Designing a nanobody against ClpS

The nanobody covers a surface of ClpS, the ATP-dependent Clp protease adapter protein from Pseudomonadota, that is built mostly from helices and loops and mixes hydrophobic side chains with charged ones.

Target sequence: MATTPPDQPPVQPPDHTPSRDSDIGLATRPRRLATKPPTMYQVVLLNDDFTPMEFVVLVLQEFFNKDREAATSIMLKVHMEGRGICGVYPKDIAQTKVEHVMEAARAAGHPLQCICEPVE

Starting nanobody: DVQLVESGGGLVQPGGSLRLSCAASGFTFNNYIMSWFRQAPGKEREFIGAIVWSGGITYYADSEKGRFTISRDNSKNTLYLQMNSLRPEDTAVYYCAAEPIRDGRLRPRMDYWGQGTLVTVSS

Co-folded model of the target and the binder:
Amino acid sequence: MATTPPDQPPVQPPDHTPSRDSDIGLATRPRRLATKPPTMYQVVLLNDDFTPMEFVVLVLQEFFNKDREAATSIMLKVHMEGRGICGVYPKDIAQTKVEHVMEAARAAGHPLQCICEPVE
Amino acid sequence: DVQLVESGGGLVQPGGSLRLSCAASGFTFNNYIMSWFRQAPGKEREFIGAIVWSGGITYYADSEKGRFTISRDNSKNTLYLQMNSLRPEDTAVYYCAAEPIRDGRLRPRMDYWGQGTLVTVSS
Repeated sequence: MATTPPDQPPVQPPDHTPSRDSDIGLATRPRRLATKPPTMYQVVLLNDDFTPMEFVVLVLQEFFNKDREAATSIMLKVHMEGRGICGVYPKDIAQTKVEHVMEAARAAGHPLQCICEPVE
Repeated sequence: DVQLVESGGGLVQPGGSLRLSCAASGFTFNNYIMSWFRQAPGKEREFIGAIVWSGGITYYADSEKGRFTISRDNSKNTLYLQMNSLRPEDTAVYYCAAEPIRDGRLRPRMDYWGQGTLVTVSS
């Protein structure tokens, strides 16, 4: 069962799907070869009543490579405005960052919420 | 007793500048986040910006675009708001506020507020 979870609507071609995906040189139209840039995703932290501010600074330094000043500035944005962007990545990397942050938060006993969303 | 006292408000012409001050009595700003807010008549209180005192790191609301600068004078334990290119829309009561950073949680909770200083921008 090798179906990757699709998180985009099928662009389908009339599906084409099934039986011909291994299909070197078979694409007669360049539709899949269009030069559309990949969708980038932003990773976002949301505030809450229980997560310590200091934990958020550590998360930003550890998982998003921010120095202390940048991490503190992003934490202040989350604190004062409810959400802050940690970084922008291709989808798979953004999802992995969310998972790592959520794992670290749970292990530390904090309800910190981390999401990713497409950048328009 | 702990008090925050704003000063420096007044009447100013459009295009003018003012510097507001906020001084503590009864505590020092060490280990605090200090913030400026304003409230225009009939409107909700609006966040302007904040400074983490010990590191001097500032953050400004996304709606604020470069006319206002927050600074501090550690020797006087005083917070400043420099406001330039003032417009009639900046007419409001300006407040400073403080919350401790140690043991602080991710949602803000301001422990101390000043009584405010009125800024009127009018011809």

Residues are numbered sequentially along each chain, not by an antibody scheme. All structures and binding outcomes here are computed, and only experiments could confirm them. Each variant is made from, and compared with, the working design, meaning the best one so far.

Q: What does G55S, in the binder's CDR2, do?

A: The modelled interface improves. G55 has no steady contact with the target, while serine just grazes target R68. So faint a contact does not clearly explain the gain. G55S joins the working design.

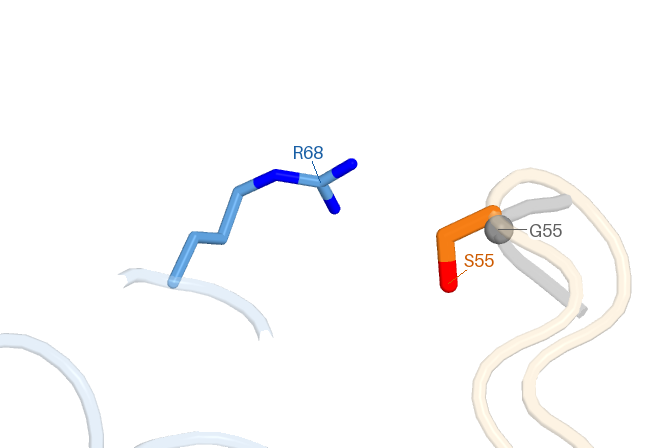
G55S beside target R68, with the old residue in gray, the new one in orange and the target in blue. The close-ups each come from a single predicted structure, whose polar contacts are dashed; the text counts only contacts that most of the models share.

Q: How does G104R, in CDR3, fare?

A: Computed binding goes down. Glycine makes a backbone-to-backbone hydrogen bond with target M53. Arginine keeps it and also leans against M53, but neighboring binder R105 loses its backbone hydrogen bond to target H79. Fitting the long side chain may disturb the loop, and G104 stays.

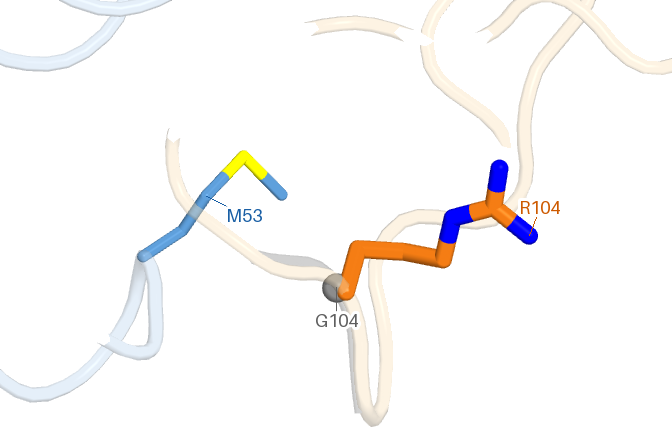
G104R with target M53.

Q: What happens with P108R, further along CDR3?

A: The variant is expected to be a weaker binder. Proline rests against target H79 and M80, whereas arginine keeps only H79. A backbone hydrogen bond to H79 also passes from binder R105 to R107. A long, charged side chain seems a poor substitute for compact, nonpolar contact with methionine, and the change is dropped.

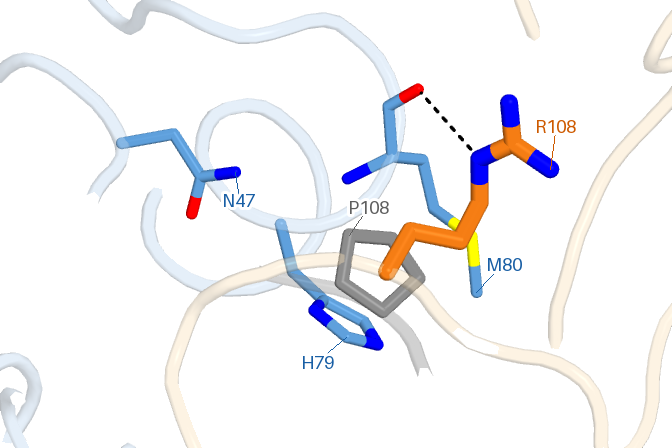
P108R with target N47, H79 and M80.

Q: And P108A, at the same position?

A: Computed binding goes up. Alanine preserves proline's contacts with target H79 and M80 and adds backbone hydrogen bonding to H79, while binder R107 gains contact with target N47. Unlike proline, alanine has a backbone NH to donate. Arginine has one too, so small size probably matters as well. P108A is carried forward with G55S.

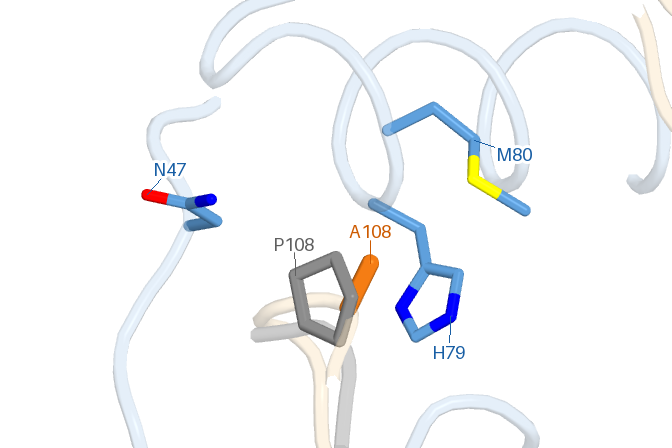
P108A with target N47, H79 and M80.

Q: What is the effect of S35D, in CDR1?

A: The modelled interface deteriorates sharply. Serine and aspartate both only brush target M80, so the contacts do not account for the result. One possibility is the cost of placing a charge in a sheltered spot near a nonpolar side chain. S35 stays.

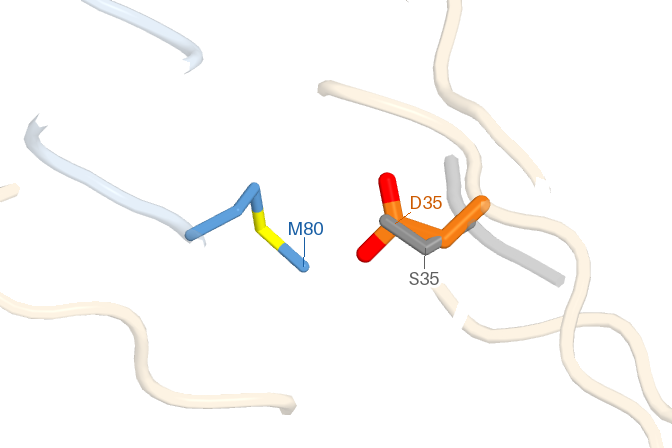
S35D with target M80.

Q: Where does R105F, in CDR3, leave the design?

A: Computed binding is about the same. Arginine lies against target D49, F50 and P52 and hydrogen-bonds to the F50 backbone. Phenylalanine gives up that bond and trades P52 for target T51, while the backbone bond to target H79 survives. The positive charge appears dispensable here, but the change is not adopted.

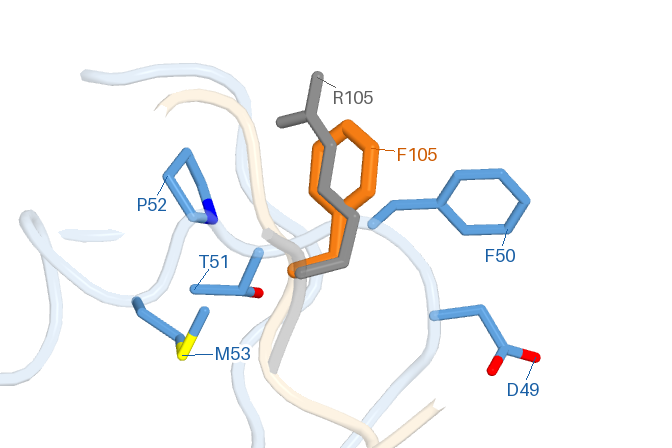
R105F with target D49, F50, T51, P52 and M53, the old binder laid onto the new pose.

Q: What comes of I57V, in CDR2?

A: By the model, the variant is about as likely to bind as before. Isoleucine sits against target E69 and T72, and valine touches both along with target S73. The binder's D62 backbone also picks up a hydrogen bond to target E81. The two branched, nonpolar side chains seem interchangeable on this helix, and I57 remains.

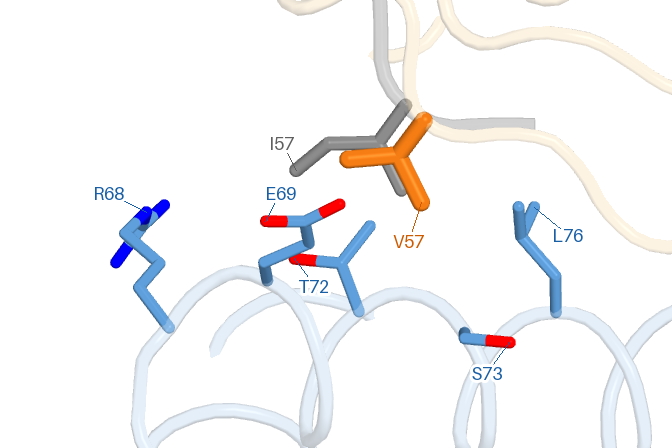
I57V with target R68, E69, T72, S73 and L76.

Q: What about I57Y?

A: Computed binding falls. Tyrosine meets target E69 and T72 just as isoleucine does, but binder I33 loses contact with target L76, and binder Y59 loses its hydrogen bond to target K77. The larger ring may shift how the binder sits along the helix. Isoleucine is kept.

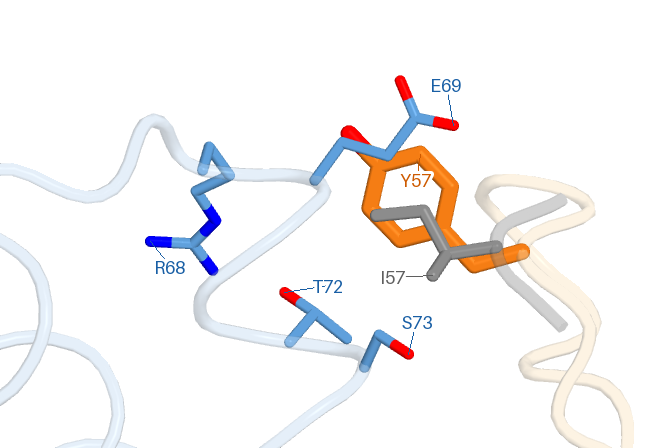
I57Y with target R68, E69, T72 and S73.

Q: How does the design respond to E99A, in CDR3?

A: It is expected to be a much weaker binder. Glutamate lies against target H79 and hydrogen-bonds to it, while alanine makes no lasting target contact. A new contact between binder F37 and target M80 does not compensate. This suggests that a polar partner long enough to reach the histidine is important, and E99 stays.

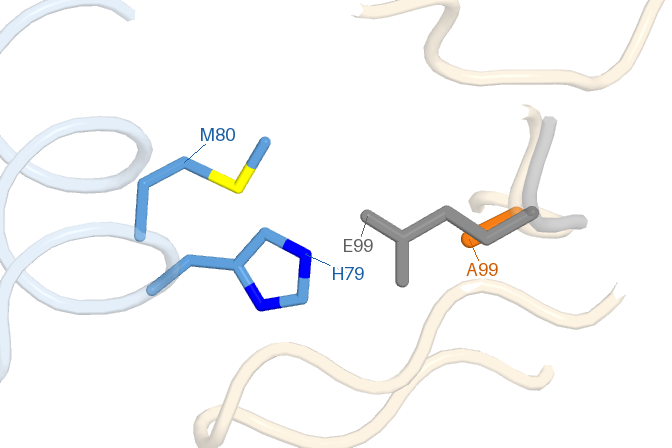
E99A with target H79 and M80.

Q: What does I33D, in CDR1, do?

A: Computed binding drops steeply. Isoleucine nestles against target M53 and L76, whereas aspartate only skims target M53 and H79. The likely cost is twofold: hydrophobic contact disappears, and a charge that prefers water is left facing a greasy patch. The working design keeps I33.

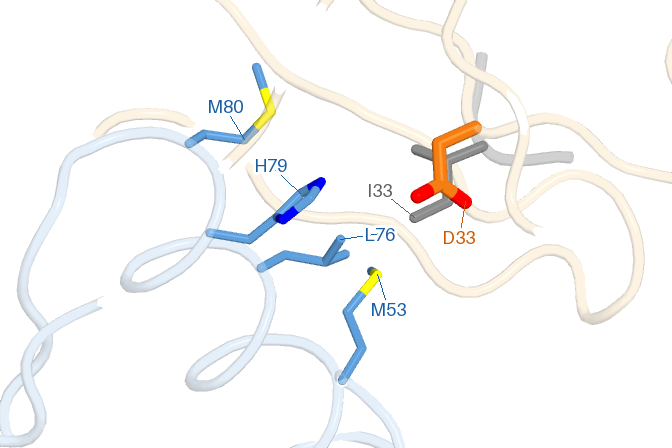
I33D with target M53, L76, H79 and M80.

Q: How does R107D, in CDR3, turn out?

A: The variant is far less likely to bind, by the model. Arginine touches target D49 and forms a salt bridge with it. Aspartate retains the hydrogen bond to target N47 and the backbone pairing with target D48, but sets a negative charge next to D49. Attraction probably becomes repulsion, and the change is discarded.

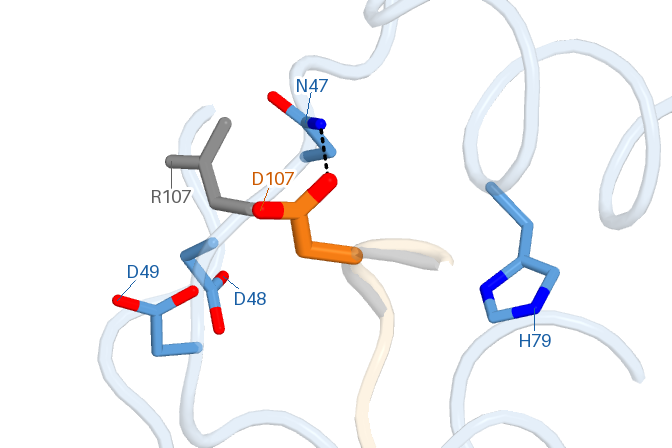
R107D with target N47, D48, D49 and H79.

Q: And R107I?

A: The modelled interface deteriorates. Isoleucine contacts target N47, D48 and D49 and keeps the backbone pairing with D48, but cannot supply arginine's salt bridge or its hydrogen bond to N47. Binder L106 and A108 also lose some backbone hydrogen bonding to target H79. The loss is milder than with aspartate, which fits an acidic loop that prefers a positive partner to a neutral one, and a neutral one to a negative one. R107 stays.

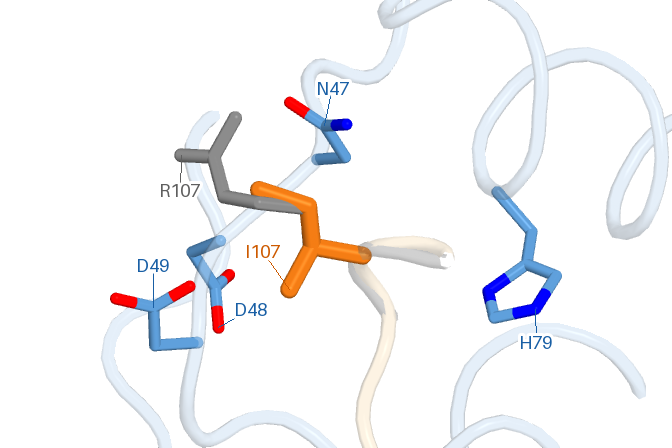
R107I with target N47, D48, D49 and H79.

Q: What follows from M110W, in CDR3?

A: Computed binding goes down by a large margin. Methionine and tryptophan both rest on target M80, and binder Y59 even gains contact with it, so the contacts leave the drop unexplained. The rigid, bulky ring may fit badly where a flexible chain can adapt. M110 is retained.

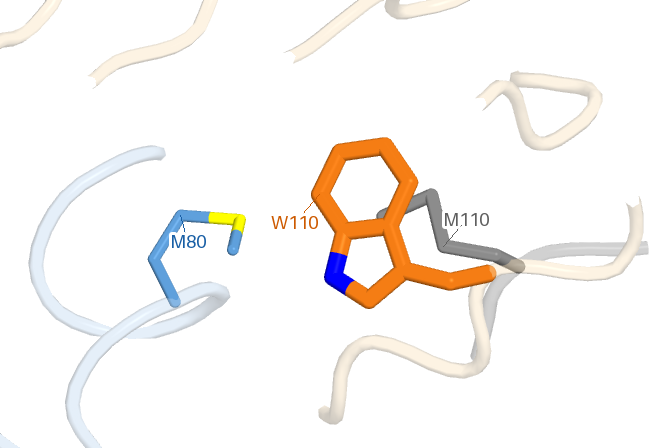
M110W with target M80.

Q: What is the result of L106Q, in CDR3?

A: A weaker binder is expected. Leucine sits among target N47, T51, V56 and V78. Glutamine keeps these neighbors and adds hydrogen bonds to the backbones of target M75 and D48, but binder R105 loses contact with target F50, and binder A108 loses a hydrogen bond to target H79. The new bonds may not repay the cost of burying a polar amide beside valines. L106 stays.

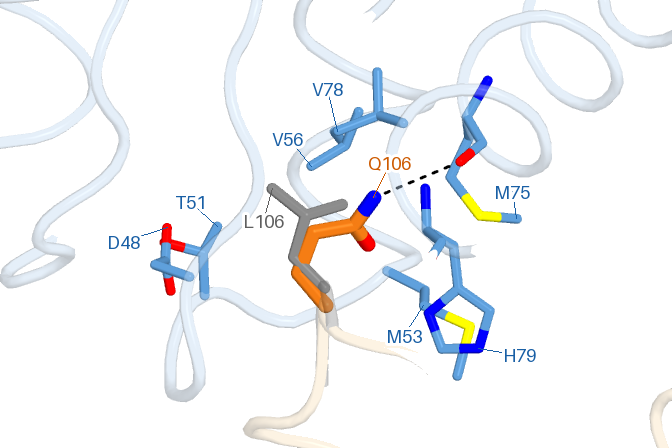
L106Q with target D48, T51, M53, V56, M75, V78 and H79.

Q: Back in CDR2, how does I57N fare?

A: The model makes this variant less likely to bind. Asparagine keeps isoleucine's contact with target T72 but not with E69, and binder I33 loses its contact with target L76. Taken with the valine and tyrosine variants, this points to a preference for a modest, branched, nonpolar side chain. The change is not kept.

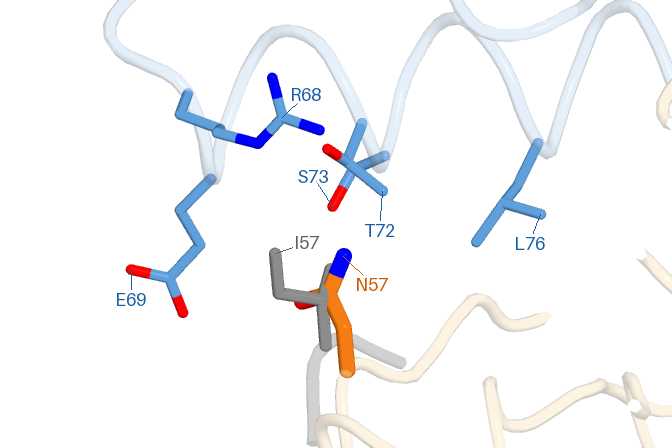
I57N with target R68, E69, T72, S73 and L76.

Q: What happens with R105G, in CDR3?

A: The modelled interface improves. Arginine's side-chain contacts with target D49, F50 and P52 vanish, and glycine instead pairs backbone to backbone with target F50 and T51. Binder L106 gains a backbone bond with target D48 but loses one to target H79, and binder G104 loses its bond with target M53. Farther away, binder F47 meets target E81 and the binder's T58 backbone bonds to target S73. Since phenylalanine here makes little difference, the gain plausibly comes from glycine's flexibility letting the loop resettle, more than from removing a charge. R105G joins the working design.

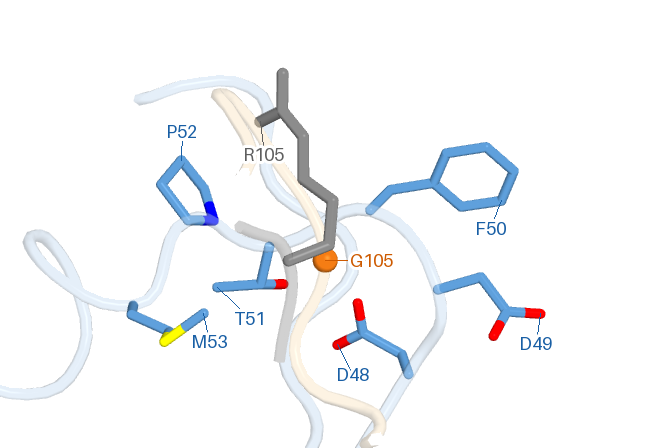
R105G with target D48, D49, F50, T51, P52 and M53.

Q: With glycine now at binder position 105, what does G104R do?

A: Computed binding is essentially unchanged. G104 now has only glancing contact with target D49 through P52, and arginine settles against target F50. The same change is unfavorable beside R105, so its effect appears to depend on the arrangement of the loop. G104 stays.

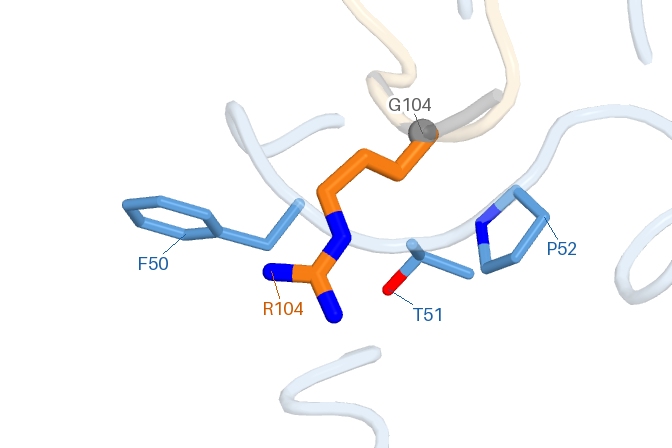
G104R with target F50, T51 and P52.

The best design overall carries G55S, P108A and R105G. It is expected to be a much stronger binder than the starting nanobody, and its interface is predicted with confidence.

Final nanobody: DVQLVESGGGLVQPGGSLRLSCAASGFTFNNYIMSWFRQAPGKEREFIGAIVWSSGITYYADSEKGRFTISRDNSKNTLYLQMNSLRPEDTAVYYCAAEPIRDGGLRARMDYWGQGTLVTVSS

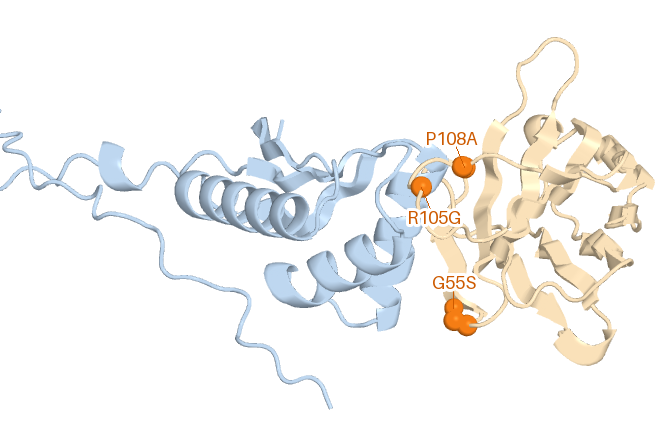
The final complex, with ClpS in pale blue, the nanobody in pale orange and the side chains that differ from the start as orange spheres.

The predictions favor a binder whose CDR3 backbone hydrogen-bonds directly to ClpS, at target D48, F50 and T51 in the loop and at H79 in the helix. Glycine at binder position 105 and alanine at 108 suit this arrangement. Between them, the binder does best with hydrophobic L106, which reaches target M53, V56, M75 and V78, and positive R107, which pairs with target D49. Binder E99 supplies a hydrogen-bonding partner for target H79.

Around this core, the predictions favor nonpolar side chains of moderate size: binder I33 against target M53 and L76, binder M110 against target M80, and isoleucine or valine at binder position 57 against target E69 and T72. Serine is preferred to glycine at binder position 55, for no clear reason. On the binder, they argue against aspartate at 33, 35 or 107, loss of the charge at 107, trimming E99 to alanine, polar amides at 57 or 106, and bulky replacements at 57, 108 or 110.